The target is MBCUR_05560, a UPF0146 family protein from Methanobrevibacter. Its binding site is a lysine-rich stretch of strand and loop, flanked by helices.

Target sequence (possibly a single domain): MWKSLGEYIEKKAIEKSKLKDNNKKVKVIEIAVGKFFDVSNYLKKSNCNEIDLILTDINPDNSKIIKDDIFNPNFEIYNNADIIYSIRPPYELQENIIKLANKENAILIIKPLYNDDIYKKEKMKLKSYKKTNFYQLKK

Starting minibinder, 76 residues: NHIRKFRIDIEFYDKNGVLQKLVILLDENNVVRVTLKEYLFVAKFENGQPLVIVYDADDPDKEVTPPGLEIDIEEL

Folding the sequences together gives this model.
């Protein structure tokens, strides 16, 4: 399940990298990381097209995670983000995550904790990739 | 009493680089199998969620990922 989600994010990053100048990395940000690193660890091992991976959380568990409150974000963290994703984000954070992704015109991917636990589901499309599903913000 | 139904829109590039599009209509009680080009698409409802798995049409035990695969699901 988590490998498939990581593969999908990697696929979108490869697609984005083909649209960038050769020297530019694809900026990928995980919001509300918590203590779960299966997807981010997959992306760190990826050899495709130089992903610049940034992890954020309001209460970071280690120094490799940038502390940020999505209700009052430091927008410099998210400037020029290509892909934003969040795994099991609390429902109440999702509106602000969506606003941030729209502001940056980034691809947004959300895997909710429970099926259909998605803020403004009508703005999201349900996607299937291998043996997993998740939501992606409609353009 | 109420059977959940889904429209699944699939696109991918075949081995000749030609964009292919497929629509599957799935209900939660069925499994739909469709062969298009080199691929077998299996749509099913599993663990409360619709899923599509893609296999090699000539080796249906071999899960594959066609180039440019996008699978969008809408509940009807």
């Amino acid at each position: 399940m988590w490998k498939s989600l990581g593969e999908y994010i990697e696929k979108k990053a490869i697609e984005k990298s083909k649209l960038k100048d050769n020297n530019k990395k694809v900026k990928v940000i995980e919001i509300a990381v918590g203590k779960f690193f299966d997807v981010s660890n997959y992306l760190k091992k990826s050899n495709c097209n130089e992903i610049d991976l940034i992890l954020t959380d309001i209460n970071p568990d280690n120094s490799k995670i940038i502390k940020d409150d999505i209700f009052n974000p430091n927008f410099e963290i998210y400037n020029n983000a290509d892909i934003i994703y969040s795994i099991r984000p609390p429902y109440e954070l999702q509106e602000n995550i969506i606003k941030l992704a729209n502001k940056e015109n980034a691809i947004l991917i959300i895997k909710p904790l429970y099926n259909d636990d998605i803020y403004k589901k009508e703005k999201m499309k349900l996607k299937s990739y291998k043996k997993t599903n998740f939501y992606q913000l409609k353009k | 009493n109420h059977i959940r139904k889904f429209r699944i829109d699939i696109e991918f590039y075949d081995k000749n680089g030609v964009l292919q599009k497929l629509v599957i209509l799935l209900d939660e009680n069925n499994v739909v199998r469709v062969t298009l080009k080199e691929y077998l698409f299996v749509a099913k409802f599993e663990n409360g969620q619709p899923l599509v798995i893609v296999y090699d049409a000539d080796d249906p035990d071999k899960e594959v990922t066609p180039p440019g695969l996008e699978i969008d699901i809408e509940e009807l």

The binder's last strand pairs with the target's Leu126 and Ser128 through backbone hydrogen bonds, while its fifth strand runs past the target's Lys131 and Asn133. Every structure and binding effect here is a computational prediction, with no experimental measurement behind it. Substitutions always refer to the binder, and each design is built on and compared with the best so far, called the working design.

## Design 1

Q49L+L51W+L69Q+I73F changes four contacts: Gln49 touches the target's Asn115 and Asn133, Leu51 its Lys131, Leu69 its Lys11 and Ile73 its Leu126.

The combination is predicted to be neutral, so the starting design stays. Both aromatic rings reach more target residues, but hydrogen bonds to the target's Asn133, Ser128 and Lys11 disappear. The gains and losses may cancel.

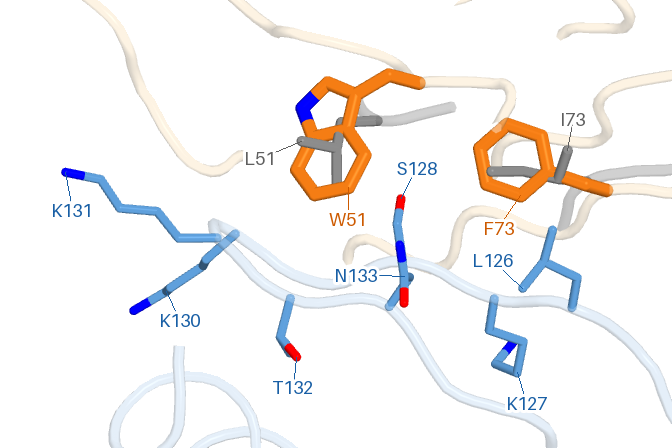
I73F and L51W near the target's Leu126 and Lys131, with old side chains gray, new ones orange and target residues blue. Throughout, dashed lines are the polar contacts of just the one model drawn; the text goes by what most predictions agree on, which may be fewer bonds.

## Design 2

In Y13F+F45T+L69V, only Leu69 starts with a steady contact, a backbone hydrogen bond to the target's Lys11.

The modelled interaction gets stronger, and this becomes the working design. Val69 keeps that bond, while the binder's Gln49 loses the target's Asn133. The contacts do not explain the gain.

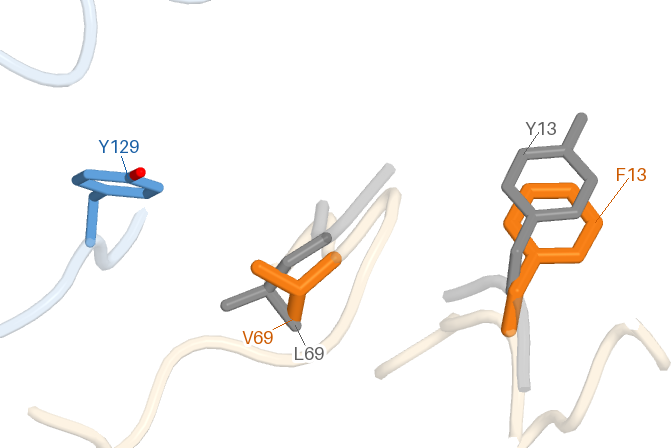
L69V and Y13F, shown with the target's Tyr129.

## Design 3

L51I+I53V+E70M replaces Leu51, against the target's Lys131 and Thr132; Ile53, which grazes its Lys130; and Glu70, which forms salt bridges with its Lys11, Lys12 and Lys127.

Predicted binding is sharply reduced, and no reliable complex emerges. Methionine offers no charge to those lysines, a plausible cause, though the substitutions are not separated.

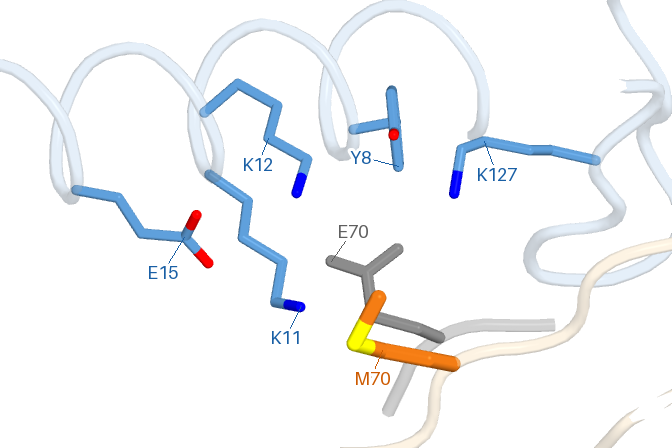
E70M beside the target's Lys11, Lys12 and Lys127.

## Design 4

Q49M+T65G+I73V alters Gln49, now hydrogen-bonded to the target's Asn115 and Tyr135; Thr65, against its Tyr129 and Lys130; and Ile73, against its Leu126.

The design ranks far worse, and its placement is uncertain. Losing a polar amide and shrinking two packing side chains could each contribute.

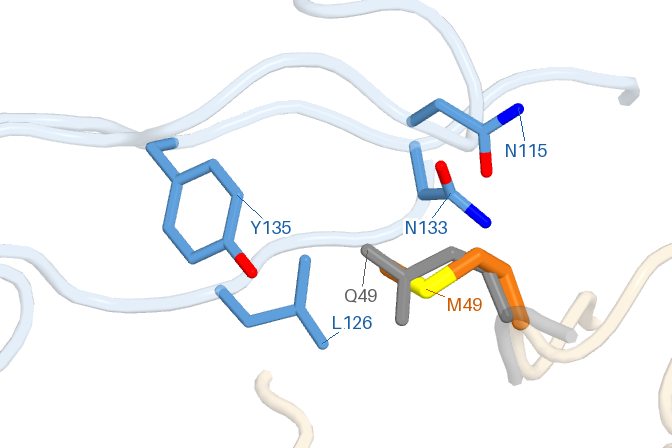
Q49M near the target's Asn115 and Tyr135.

## Design 5

L51S+E70N+E75Y changes Leu51 at the target's Lys131, Glu70 in the lysine cluster, and Glu75, which only brushes the target's Lys121.

This is predicted to weaken binding greatly. Tyr75 gains contacts with the target's Lys121, Leu126 and Tyr135, but Ser51 makes almost none, and Asn70 trades the salt bridges for a hydrogen bond to its Lys127. The new packing apparently cannot cover those losses.

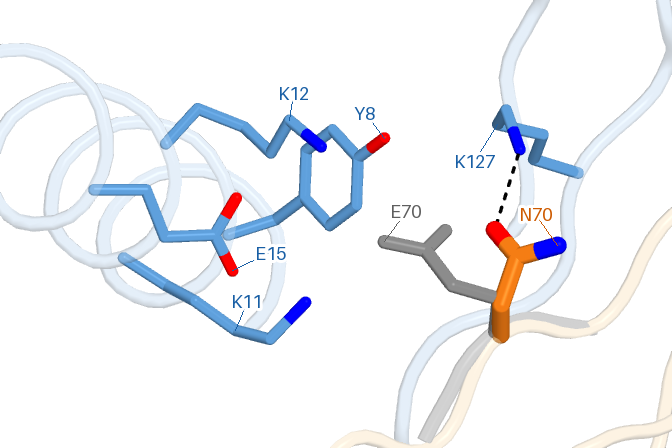
E70N with the target's Lys11, Lys12 and Lys127.

## Design 6

G48F+L51D+I53Y+I71Q replaces Gly48 and Ile53, both marginal contacts, along with Leu51 and Ile71, which rest against the target's Lys131 and Ser128 respectively.

The set is predicted to be strongly deleterious, leaving no dependable binding geometry. Putting polar groups at two nonpolar packing positions may be responsible.

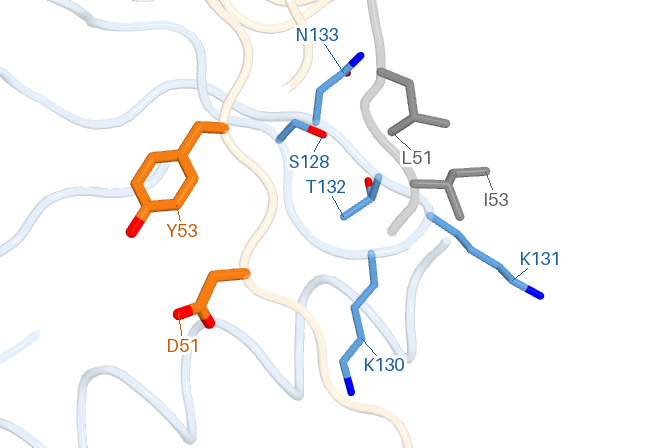
L51D and I53Y laid onto the earlier pose, near the target's Lys130 and Lys131.

## Design 7

V23T+L26K makes two positions in the binder's second strand more polar. Neither has a steady target contact.

It ranks better and becomes the working design. The new residues also stay clear of the interface, while the binder's Val69 gains the target's Tyr129 and its Pro50 loses the target's Leu126. Any benefit is presumably indirect.

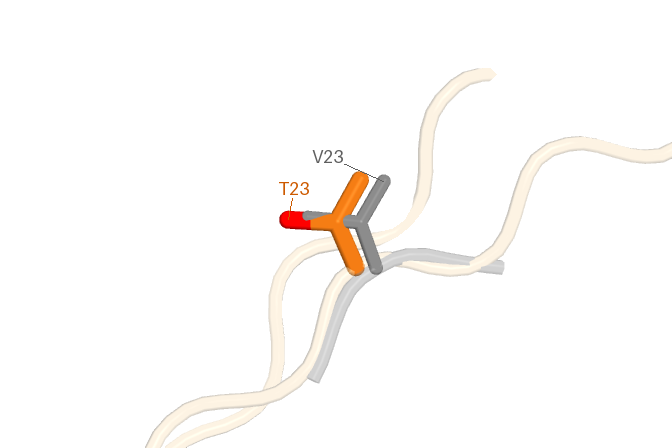
V23T, with no target residue close enough to draw.

## Design 8

G48S+Q49Y+E70L changes Gly48, which has no steady partner; Gln49, hydrogen-bonded to the target's Tyr135; and the salt-bridging Glu70.

The modelled interaction gets much weaker. Tyr49 settles against the target's Pro112, Leu126 and Tyr135, but Leu70 holds nothing and the binder shifts, losing contact with the target's Tyr129 and a salt bridge to its Lys125. Glu70 may anchor the pose, or the bulky tyrosine may displace it.

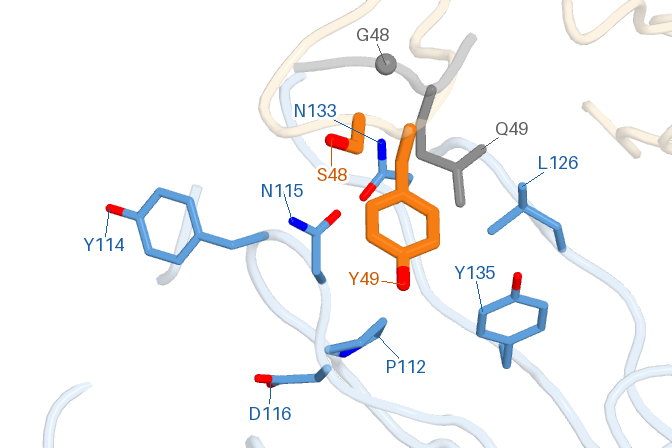
Q49Y and G48S near the target's Asn115, Leu126 and Tyr135.

## Design 9

L51Y+I73V enlarges Leu51, at the target's Lys131 and Thr132, and shortens Ile73, at its Leu126.

Predicted binding falls steeply. Val73 keeps the same partner, but Tyr51 no longer reaches the target's Thr132. The binder's Gln49 loses its hydrogen bond, Glu63 its salt bridge to the target's Lys131, and Thr65 its contact with the target's Lys130, suggesting a disturbance that spreads to neighbours.

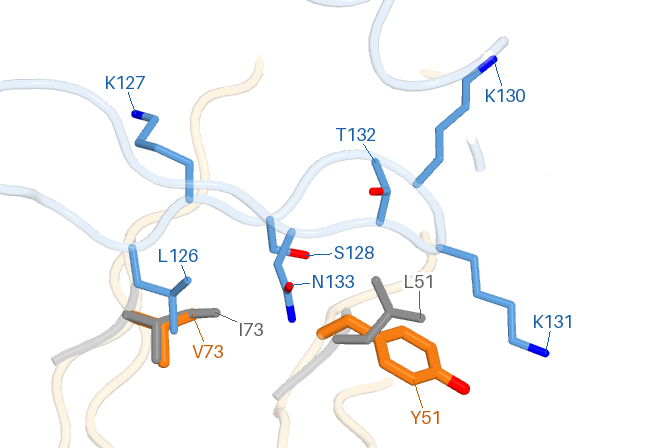
L51Y and I73V with the target's Lys131 and Leu126.

## Design 10

K37G+Q49E+L51I changes Lys37, off the interface; Gln49, at the target's Tyr135; and Leu51, at its Lys131 and Thr132.

Predicted binding is essentially unchanged, and the working design stays. Glu49 keeps the hydrogen bond and adds a salt bridge to the target's Lys121, without net benefit. Ile51 preserves leucine's contacts, which points to the other two substitutions in design 3 as the likelier problem there.

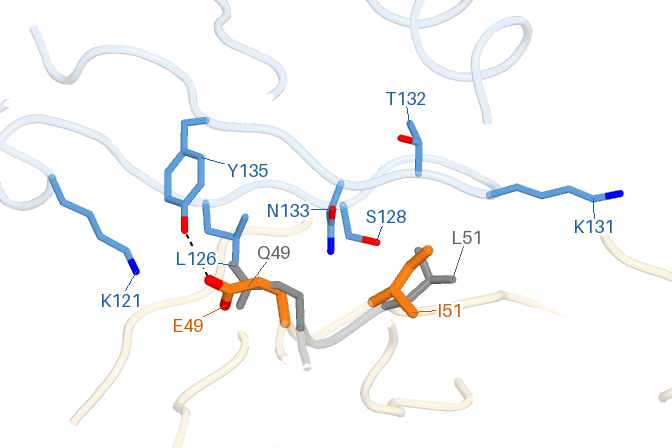
L51I and Q49E with the target's Lys131, Lys121 and Tyr135.

## Design 11

N47G+L51A+E63R+E70Y replaces Asn47, with no steady contact; Leu51, at the target's Lys131; and two salt-bridging glutamates, Glu63 at that same lysine and Glu70 in the cluster.

This ranks far worse and cannot be placed reliably. Removing two acids and adding an arginine probably suits such a positive surface poorly.

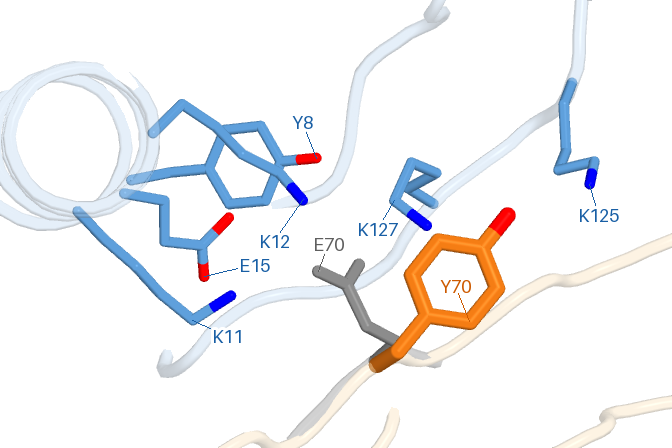
E70Y laid onto the earlier pose, by the target's Lys11, Lys12 and Lys127.

## Design 12

V31I+T35K changes a loop residue and a strand residue, neither in steady contact with the target.

The pair is predicted to be neutral and is not carried forward. Both replacements remain off the interface, consistent with that result.

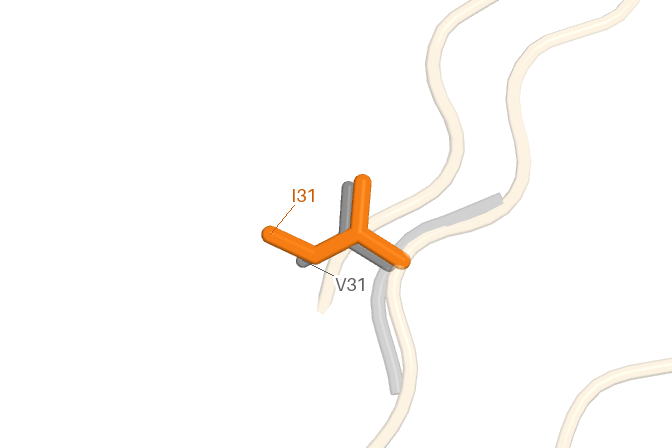
V31I, with no target residue near enough to show.

## Design 13

G48Q+L51Y gives the unengaged Gly48 a side chain and again replaces Leu51 at the target's Lys131 and Thr132.

The modelled interaction gets weaker. Gln48 hydrogen-bonds to the target's Tyr114 and the binder's Gln49 switches to the target's Asn133, but the losses from design 9 recur. That implicates the shared Tyr51, although size alone seems an unlikely cause, since design 1 accommodates tryptophan.

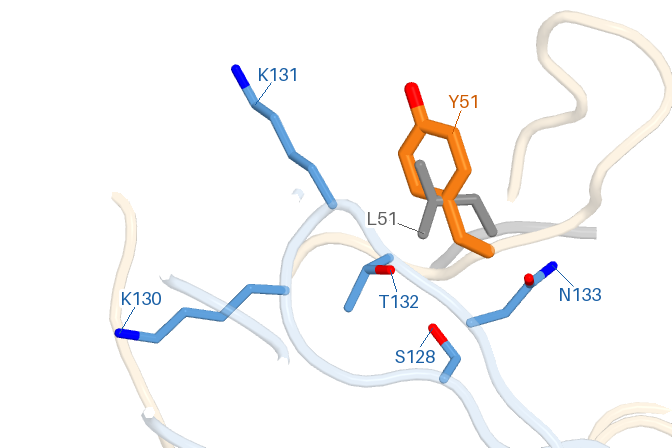
L51Y beside the target's Lys131 and Thr132.

## Design 14

N30P+L36F+K44I+D59N changes two loop and two strand residues, all without steady target contacts.

Predicted binding is improved, making this the working design. None of the replacements engages the target, though the binder's Glu63 now also lies against the target's Lys131. Proline can stiffen a loop and isoleucine favors strands, so a steadier fold is possible, but no single substitution can be credited.

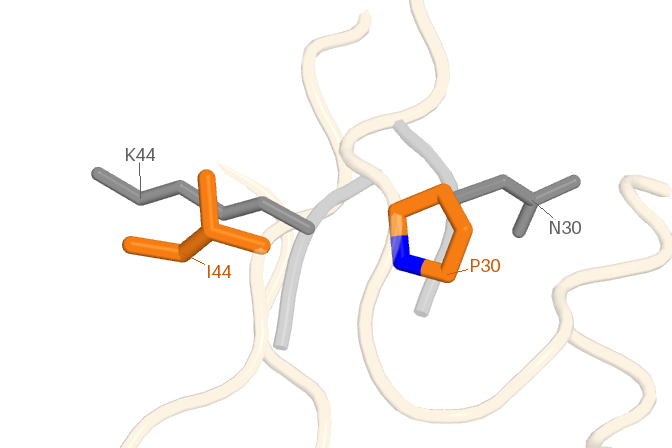
N30P and K44I, with no target residue close enough to draw.

## Design 15

G48E+I71V+I73R changes Gly48, which skims the target's Asn115, and the two isoleucines that pair with its Ser128 and Leu126.

The substitutions are predicted to weaken binding severely, with no trustworthy pose. Arg73 would put a charge on a nonpolar contact flanked by target lysines, a likely mismatch.

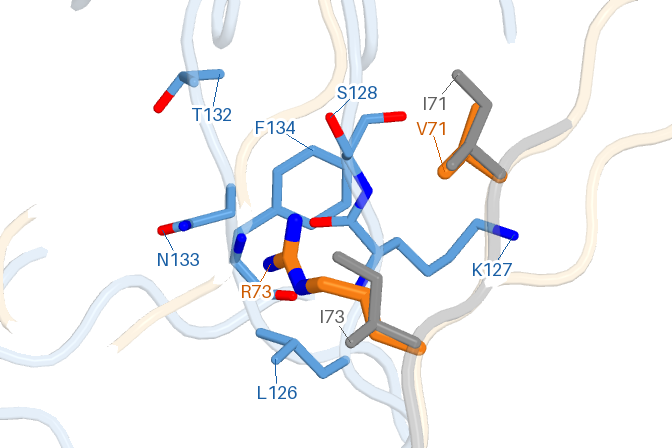
I73R and I71V laid onto the earlier pose, along the target's Leu126 and Ser128.

## Design 16

E63D+T65W+V69Y+D72Q alters Glu63 and Asp72, salt-bridged to the target's Lys131 and its Lys125 and Lys127 respectively, plus Thr65 and Val69, both against its Tyr129.

The design ranks far worse, and the complex is uncertain. One acid is shortened and another neutralized, while two large rings may crowd the target's tyrosine.

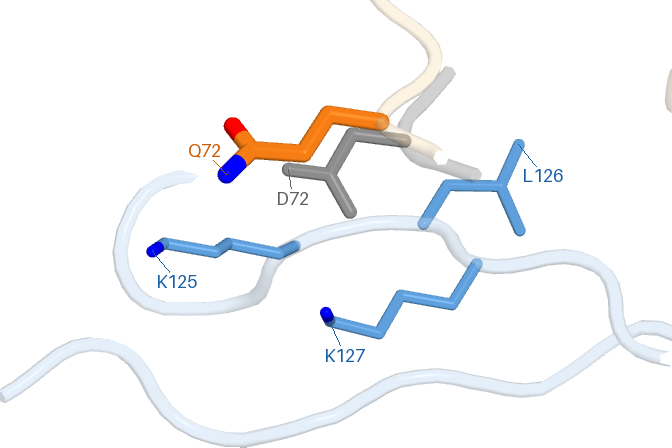
D72Q near the target's Lys125 and Lys127.

## Design 17

N47T+Q49T+V52Q+E63H changes Asn47 and Val52, whose backbones hydrogen-bond to the target's Asn115 and Ser128, along with Gln49 at its Tyr135 and Glu63 at its Lys131.

Predicted binding is greatly reduced, without a convincing pose. Threonine may be too short to replace glutamine, and histidine lacks the negative charge for a salt bridge.

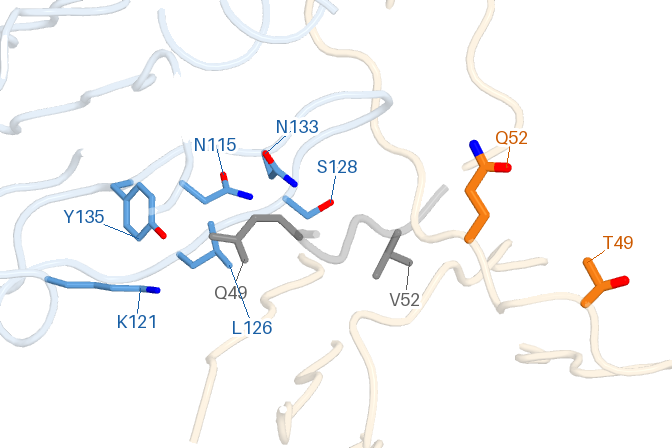
Q49T and V52Q laid onto the earlier pose, near the target's Tyr135 and Ser128.

## Design 18

L51A+I73M trims Leu51, at the target's Lys131, and swaps Ile73, at its Leu126, for a flexible side chain.

The pair is predicted to be deleterious. Met73 keeps the strand pairing and touches more residues, but Ala51 makes only glancing contacts. The binder's Pro50 and Ile53 gain packing while its Glu63, Thr65 and Val69 lose some, so leucine may help seat that loop.

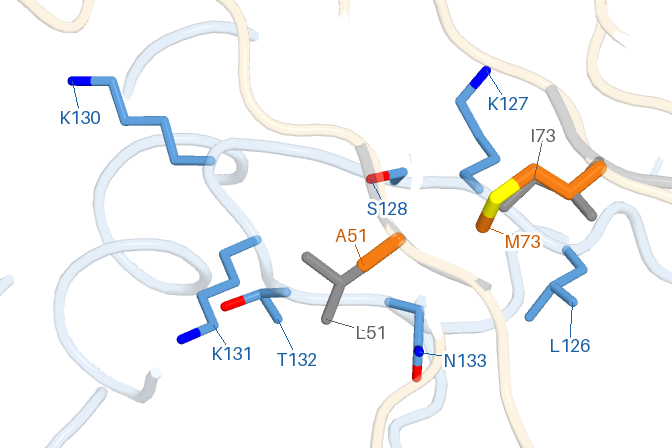
I73M and L51A with the target's Leu126 and Lys131.

## What this target wants

Design 14 is the best overall, ranking far better than the start, with a confidently predicted interface. It carries the substitutions from designs 2, 7 and 14, of which only L69V contacts the target.

Final sequence: NHIRKFRIDIEFFDKNGVLQKLTILKDENPVVRVTFKEYLFVAITENGQPLVIVYDADNPDKEVTPPGVEIDIEEL

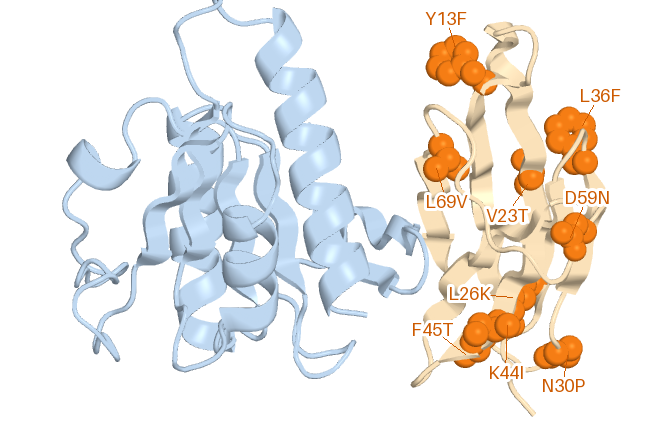
The final complex, with the target pale blue, the binder pale orange and side chains that differ from the start as orange spheres.

The predictions favor preserving the interface and refining the scaffold behind it, though grouped substitutions leave individual roles uncertain. The binder's Ile71 and Ile73 supply strand pairing and nonpolar packing. Its Glu63, Glu70 and Asp72 meet the target's lysines; every design replacing one of them ranks far worse, even though Glu70 sits near the target's like-charged Glu15.

Binder position 51 suits leucine or isoleucine, and position 49 a long hydrogen-bonding side chain such as glutamine or glutamate. Compact residues at 65 and 69 fit against the target's Tyr129. The predictions argue against small or polar residues or tyrosine at 51, valine or arginine at 73, and giving up the acids for extra packing elsewhere.